Client: How does an antibody grip a site that mixes greasy side chains with loops whose backbone needs hydrogen-bond partners? My target is a DUF4242 domain-containing protein from Sphingobacteriaceae.

Its sequence is: MENFPELNDSQVVLLRADVNTGHILDEEFNLAINEHQKVFTLFDAAEAALLFAKEILSKNPKVECVIYKKGRTMLYHITPENVHL

My starting Fv, numbered sequentially along each chain, is: VH: EVQLQESGPSLVKPSQTLSLTCSVTGDSVAFSRWSWIRKFPGNKLEYMGYIGVGGTTKYHPSLKSRISITRDTSKNQHYLQLSSVTTEDTATYYCANELGDYWGEGTLVTVSA VL: DIVLTQSPATLSVTPGDSVSLSCRASQSVEKYFHWYQQKSHESPRLLIKYASTRESGIPSRFSGSGSGTDFTLSINSVETEDFGMYFCQQFKTSPTTFGGGTKLEIK

Predicted complex (target, then binder):
């Protein structure tokens, strides 16, 4: 799996996983089995990442997303059960 | 490079709680699914369960009343607790990453009076 | 739970022989399937991921095939270091399950 990117104070990253198996997915929603697969999607702001996560789940209801800020801290965990909130 | 190491007691008495730690280096516990697997005498493997990226857990149905998998992202560790152990829980316990390409060395836990 | 049935339970072979190990799933797991090797006193070693993709560092004499319910691990020209246990694993449906193993031993 690729390395967690260096973030400034406003940037966040989004990570995808299969909600049923917990496996990490790349940006094309394939199982991440090789180091060269891109799994982190960078955003300049958390609001943009949240909107993107909701769009992902609207089209891929078997996916969950986690959004991290600088320091590898989880800000949001977006699942099929909480995506409406 | 990812490295995993199990730690904890090697001997546990029946009815007690088995508690193990998996220490991870080379990757963050927060960004992956982390698993516990055990190998019984006789070479049978049992997948015990996992903790996922968002902290969601899933457990083998035969264990779900007795098992807890947790993590501490600041220490880069994840943990196994198995309550009410019997001699049938004697096994070598492994932690592993999502793909199963990195495993700890394993730790033998014997449950005996 | 998805049951994985490995056969045979034991294979006795001479170095240089070619062998195939079978794993059958009780329902389709598509390609969400791995093969592992485990030698005495060692941790499991991932050989074949996603049914047919060889893990980095695994010799080319190992190959995997199949999808759905029937999977095969092939070892072309067994070497002395190949003796040990072989396990299959499915990860399509929680809980993840393992097969009972095939022991590869020297004849």
């Amino acid at each position: 799996m690729e390395n967690f990117p260096e973030l400034n104070d406003s940037q966040v990253v989004l990570l995808r996983a299969d909600v049923n198996t917990g496996h990490i997915l790349d940006e094309e929603f394939n199982l991440a089995i090789n180091e060269h697969q891109k799994v982190f999607t960078l955003f300049d702001a958390a609001e943009a990442a949240l909107l993107f996560a909701k769009e992902i789940l609207s089209k891929n209801p078997k996916v969950e997303c986690v959004i991290y800020k600088k320091g590898r801290t989880m800000l949001y965990h977006i699942t099929p059960e909480n995506v409406h909130l | 490079e990812v490295q995993l190491q199990e730690s904890g007691p090697s001997l546990v008495k029946p009815s007690q709680t088995l508690s193990l730690t998996c220490s991870v280096t080379g990757d963050s516990v927060a960004f992956s699914r982390w698993s516990w697997i055990r190998k019984f005498p006789g070479n049978k493997l049992e997948y015990m369960g996992y903790i996922g990226v968002g902290g969601t857990t899933k457990y083998h149905p035969s264990l779900k009343s007795r098992i807890s998998i947790t993590r501490d992202t600041s220490k880069n560790q994840h943990y196994l607790q198995l309550s009410s152990v019997t001699t049938e829980d004697t096994a070598t316990y492994y932690c592993a990453n999502e793909l199963g390409d990195y495993w700890g060395e394993g730790t033998l836990v014997t449950v005996s009076a | 739970d998805i049951v994985l049935t490995q056969s045979p339970a034991t294979l006795s072979v001479t170095p240089g022989d070619s062998v195939s190990l079978s794993c059958r799933a009780s329902q389709s797991v598509e390609k969400y399937f791995h093969w592992y090797q485990q030698k005495s006193h060692e941790s499991p070693r991932l050989l074949i991921k996603y049914a047919s993709t060889r893990e980095s560092g695994i010799p080319s004499r190992f190959s995997g095939s199949g999808s759905g319910t029937d999977f095969t691990l092939s070892i072309n020209s067994v070497e002395t270091e190949d003796f040990g246990m072989y396990f299959c694993q499915q990860f399509k449906t929680s809980p993840t399950t393992f097969g009972g193993g095939t022991k590869l031993e020297i004849k």

Consultant: It has to cover the nonpolar surface while satisfying the polar groups it takes away from water. Every structure and outcome here is computed, and none is confirmed by experiment.

Client: Does VH R33N leave affinity intact?

Consultant: No, predicted affinity drops. This CDR-H1 arginine hydrogen-bonds to the backbone of target T21 and rests against G22. Asparagine is probably too short to reach, though the candidate has no reliable structure to confirm that.

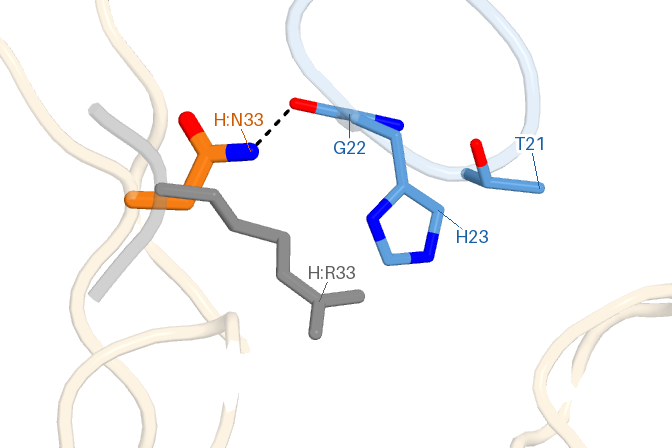
VH R33N beside target T21, G22 and H23, with the old side chain gray, the new one orange and target residues blue. These views use one predicted model apiece and draw its polar contacts as dashes; a bond that most other predictions lack is treated as absent in the text.

Client: Is VH A30T favourable or unfavourable for binding?

Consultant: Unfavourable, by prediction. The alanine bonds to target Y68 through its backbone. Threonine's placement is uncertain, but its branched side chain may disturb the loop geometry behind that bond.

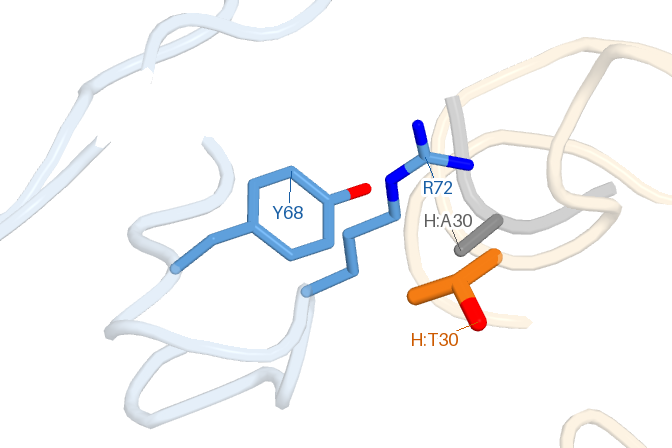
VH A30T with target Y68 and R72.

Client: Any binding benefit from VH F31Q?

Consultant: None, it's a predicted liability. The phenylalanine sits among target F4, F40, Y68 and R72, a largely aromatic patch. Glutamine cannot be placed with confidence, and its amide presumably makes a poor substitute for nonpolar surface.

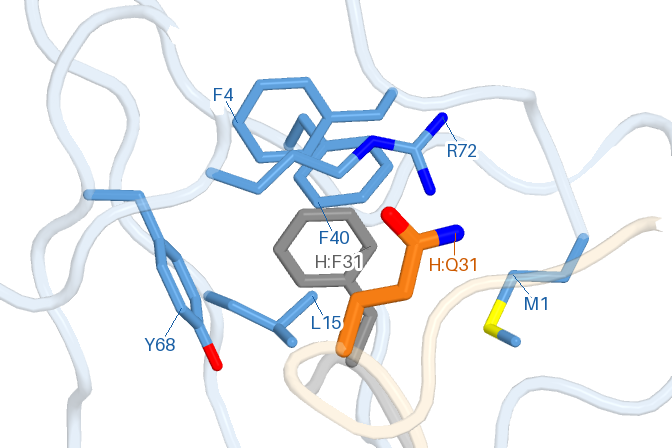
VH F31Q with target F4, F40, Y68 and R72.

Client: I'm worried VH G54A might wreck binding. Should I be?

Consultant: Yes, binding is predicted to worsen sharply. This CDR-H2 glycine makes a backbone hydrogen bond to target H77. No dependable arrangement emerges for alanine, so I can only infer that the loop needs glycine's close approach or unusual backbone angles.

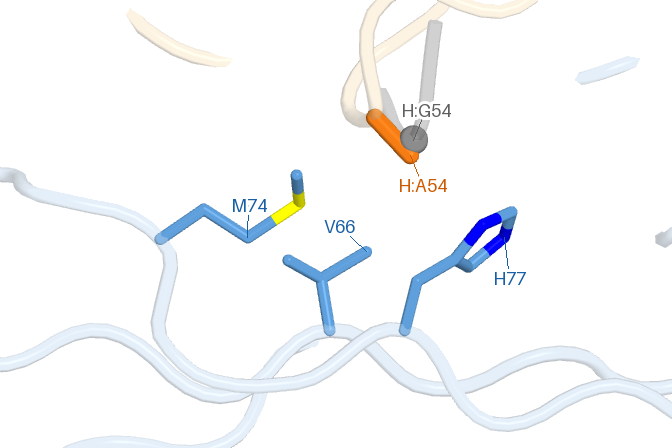
VH G54A near target V66, M74 and H77.

Client: Does affinity survive VL Y32S?

Consultant: Yes, predicted affinity is about the same. The CDR-L1 tyrosine leans on target L31, whereas serine makes no lasting contact, so that packing looks dispensable. With nothing gained, the starting design remains the current lead.

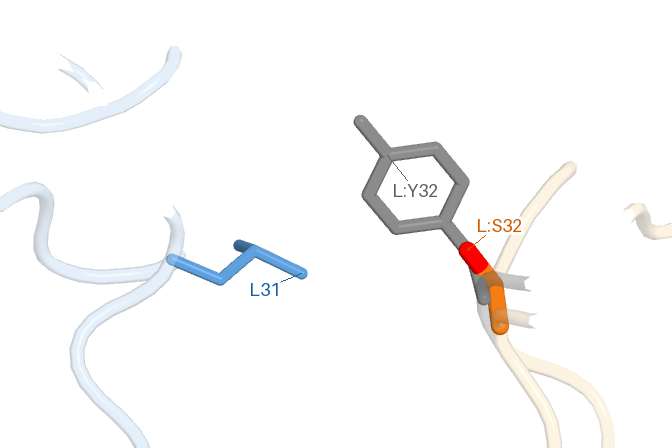
VL Y32S beside target L31.

Client: How would you class VH K58I, favourable or unfavourable?

Consultant: Unfavourable for modelled binding. The lysine reaches from CDR-H2 to hydrogen-bond with the backbone of target N20. Isoleucine's position is unresolved, but its side chain cannot donate such a bond, which may explain the loss.

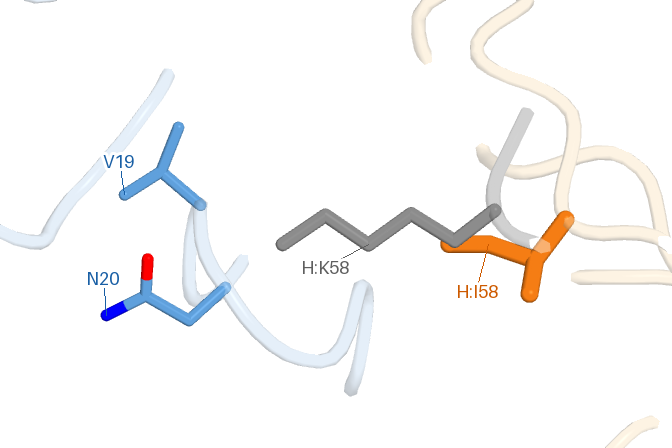
VH K58I with target V19 and N20.

Client: Is anything gained from VH G54L?

Consultant: Nothing, it's a large predicted liability. Leucine adds bulk where the glycine backbone meets target H77. Crowding is plausible, although the new contacts are unknown.

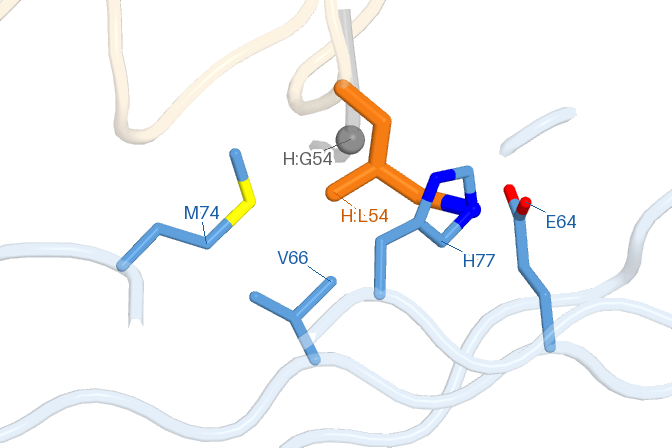
VH G54L near target E64, V66, M74 and H77.

Client: Should I worry about VH G54M?

Consultant: Yes, binding is expected to weaken. Methionine has no trustworthy placement either. Its flexibility may soften the cost, but it apparently cannot stand in for glycine beside target H77.

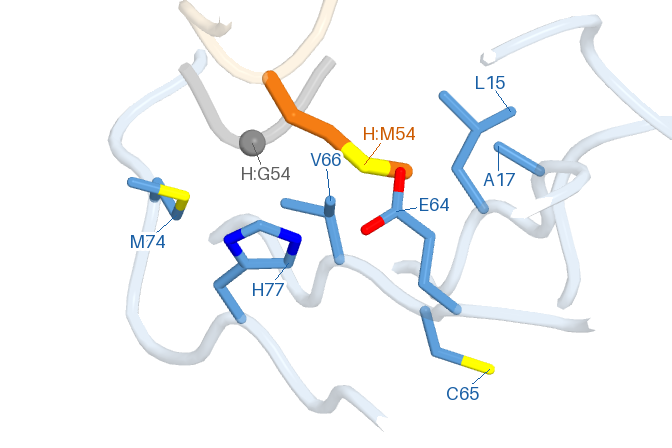
VH G54M among target L15, A17, V66, M74 and H77.

Client: Does VH G54P preserve affinity?

Consultant: No, computed affinity falls. Proline restricts the backbone that bonds to target H77, and the resulting geometry is unclear. Since little alanine fares worse than methionine or proline, size alone cannot explain this position, and glycine's conformational freedom may matter.

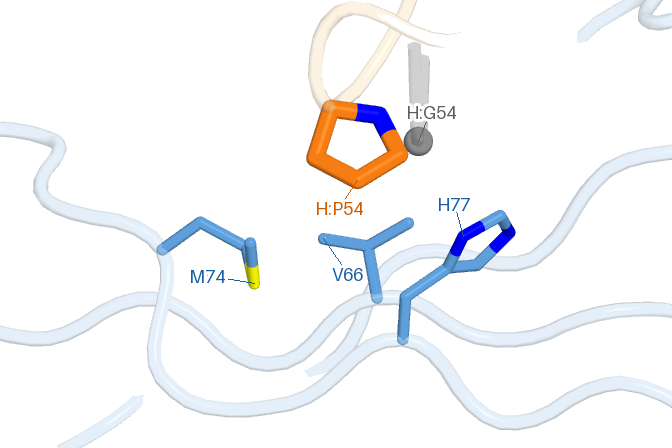
VH G54P with target V66, M74 and H77.

Client: Tell me whether VH F31E is favourable or unfavourable.

Consultant: Unfavourable, the prediction says. Glutamate might seem a partner for target R72, but no credible structure supports that pairing. Putting a charge where the ring meets target F4, F40 and Y68 probably costs too much lost hydration.

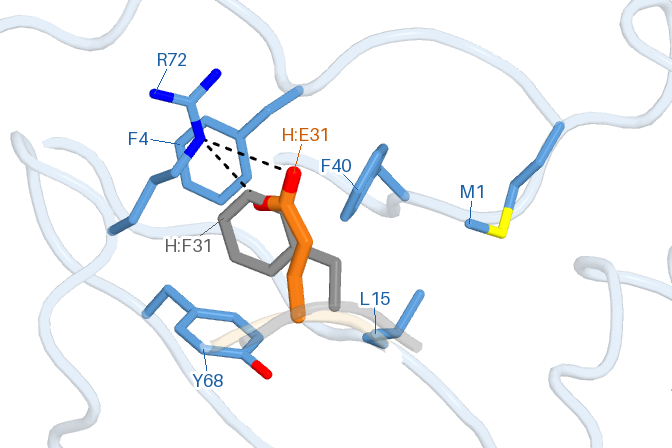
VH F31E beside target F4, F40, Y68 and R72.

Client: Does VH V53F bring any benefit?

Consultant: None, it's expected to hurt binding. This CDR-H2 valine nestles against target L15, I24 and V66. Phenylalanine is also hydrophobic but may be too large for the space, and its fit remains undetermined.

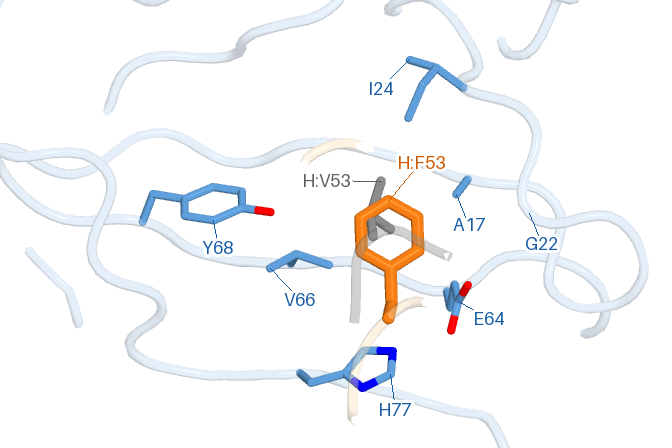
VH V53F near target A17, I24, V66 and Y68.

Client: I'm uneasy about VH F31L. Could it spoil binding?

Consultant: No, it's predicted to enhance it. Leucine keeps the contacts with target F4, Y68 and R72 while giving up F40. The patch seems to want nonpolar character without requiring a ring, though the contacts don't show why leucine does better. This candidate becomes the current lead.

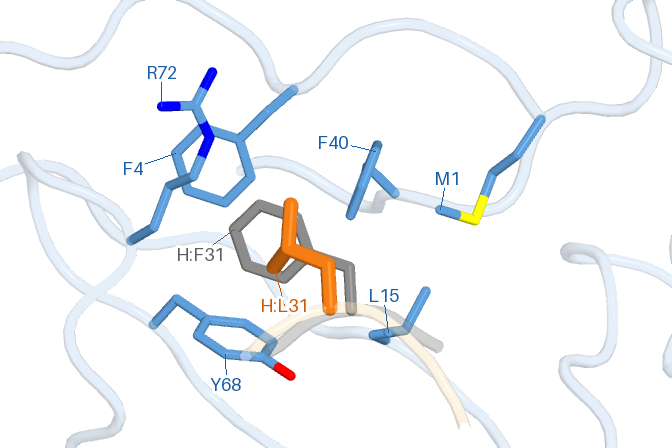
VH F31L with target F4, F40, Y68 and R72.

Client: Does that lead keep its affinity with VH V53E?

Consultant: No, predicted affinity drops steeply. Glutamate has no well-defined position, but it would bring a carboxylate to valine's greasy seat by target L15 and V66. Taken with the phenylalanine result, that suggests a need for something both compact and nonpolar.

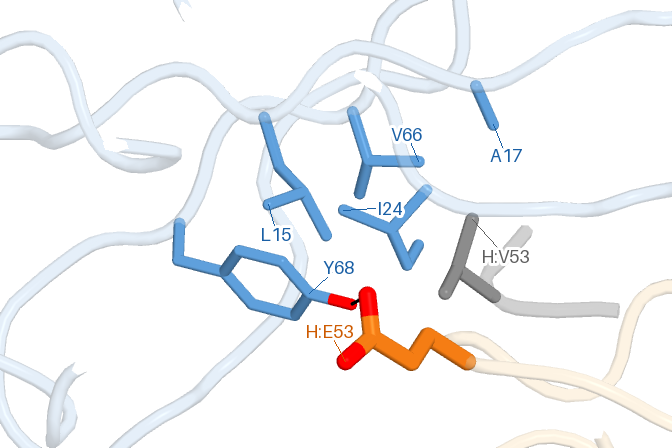
VH V53E among target L15, I24 and V66.

Client: Is VL K92S favourable or unfavourable?

Consultant: Favourable for predicted binding. Lysine and serine alike only graze target T21 from CDR-L3, so the contacts don't explain the gain. The replacement joins VH F31L in the current lead.

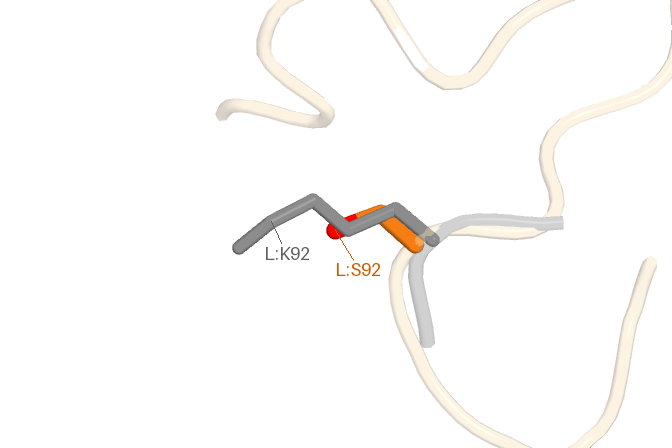
VL K92S, with no target residue near enough to be drawn.

Client: Any advantage in VH E98D?

Consultant: Yes, a predicted binding benefit. Aspartate in CDR-H3 keeps glutamate's hydrogen bonds to target H23 and the I24 backbone, while shedding its packing against both residues. Elsewhere, VH R33 gains contact with target H23, and VL Y32 loses target L31. The shorter acid may hold the same bonds with less flexibility to give up. It is carried into the current lead.

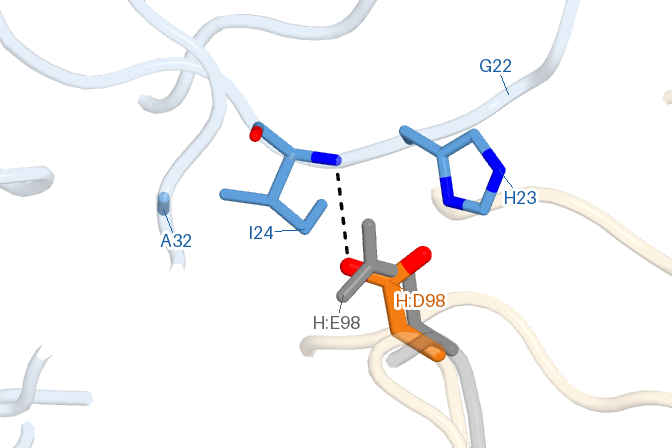
VH E98D with target G22, H23, I24 and A32.

Client: Should I fear for binding with VH R33K?

Consultant: No, it seems to leave predicted binding alone. Lysine retains the bond to the target T21 backbone and the contact with G22, and trades packing against H23 for a hydrogen bond. VH D98 picks up packing with target H23, while VH Y50 loses its bond to target T21. Unlike asparagine, either long, positive donor appears to serve. The current lead keeps arginine.

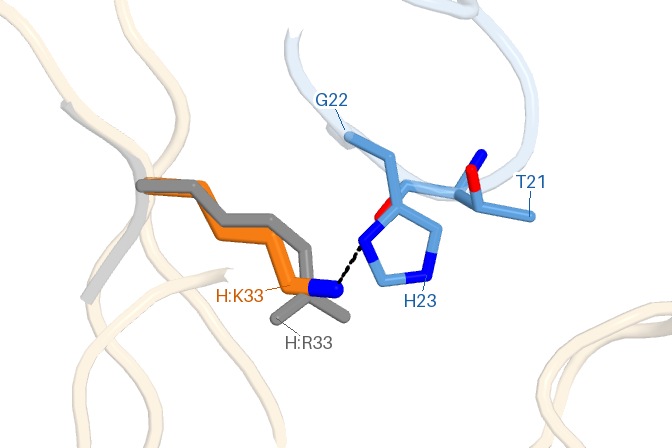
VH R33K beside target T21, G22 and H23.

Client: Is affinity intact after VH L99P?

Consultant: No, modelled affinity falls a long way. The CDR-H3 leucine lies against target I33, whereas proline meets target H23 instead. Neighbouring VH D98 loses both its hydrogen bonds, and VL K49 stops packing against target I33. New contacts of VH V53 with target I24 and VL Y32 with target L31 don't compensate. Proline probably reshapes the loop, spreading the damage beyond its own position.

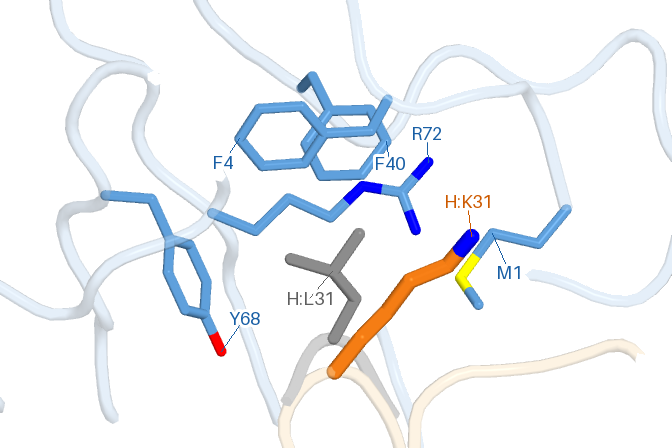
VH L31K with target F4, F40, Y68 and R72.

Client: And VH L31K, is that favourable or unfavourable?

Consultant: Strongly unfavourable for predicted binding. This candidate comes just before VH L99P and is compared with the same lead. Leucine contacts target F4, Y68 and R72, while lysine cannot be reliably placed. A positive charge is probably unwelcome among aromatic rings and next to an arginine. Neither replacement is kept.

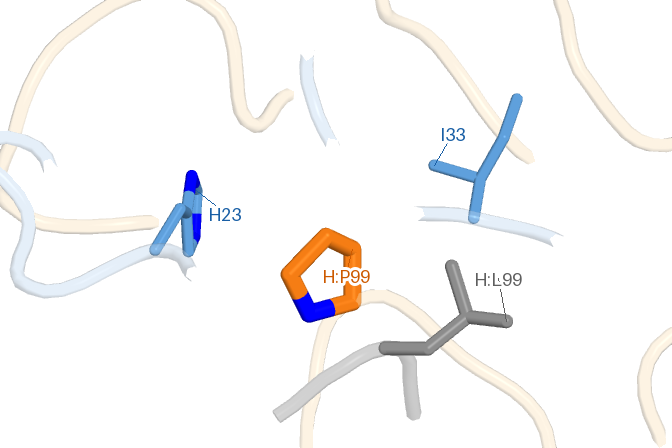
VH L99P with target H23 and I33.

Client: Which design comes out best overall?

Consultant: The one carrying VH F31L, VH E98D and VL K92S, which is predicted to bind far better than the start and has a confidently modelled interface.

Its sequence is: VH: EVQLQESGPSLVKPSQTLSLTCSVTGDSVALSRWSWIRKFPGNKLEYMGYIGVGGTTKYHPSLKSRISITRDTSKNQHYLQLSSVTTEDTATYYCANDLGDYWGEGTLVTVSA VL: DIVLTQSPATLSVTPGDSVSLSCRASQSVEKYFHWYQQKSHESPRLLIKYASTRESGIPSRFSGSGSGTDFTLSINSVETEDFGMYFCQQFSTSPTTFGGGTKLEIK

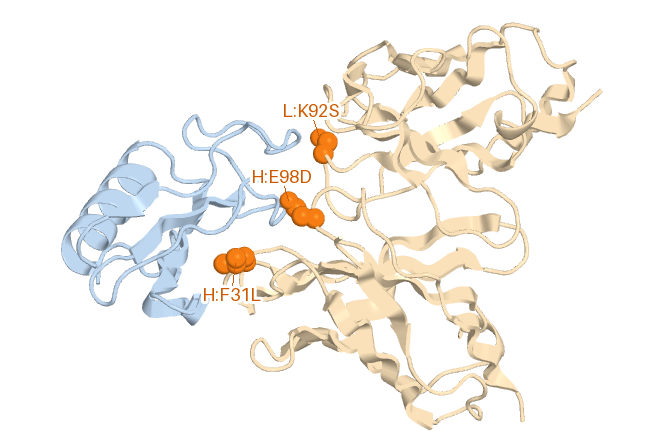
The whole final complex, with the target pale blue, the binder pale orange and the side chains of VH F31L, VH E98D and VL K92S as orange spheres.

Client: So what does this target want from a binder?

Consultant: The predictions favour modestly sized nonpolar side chains on its greasy patches: VH L31 against target F4, Y68 and R72, VH V53 against target L15 and V66, and VH L99 against target I33. VL K49, Y50, T53 and F91 add contacts around target H23, L31 and I33, though no replacement tests them.

For the target loop from N20 to I24, they favour hydrogen-bond partners of suitable reach: arginine or lysine at VH 33, lysine at VH 58 and aspartate at VH 98, with VH Y50 also bonding there. They also favour keeping VH A30 and G54, whose backbones bond to target Y68 and H77, and serine at VL 92, for reasons the contacts leave open.

They argue against polar or charged side chains at VH 31, an acid or a large ring at VH 53, losing the long donors, proline at VH 99, and giving up glycine at VH 54.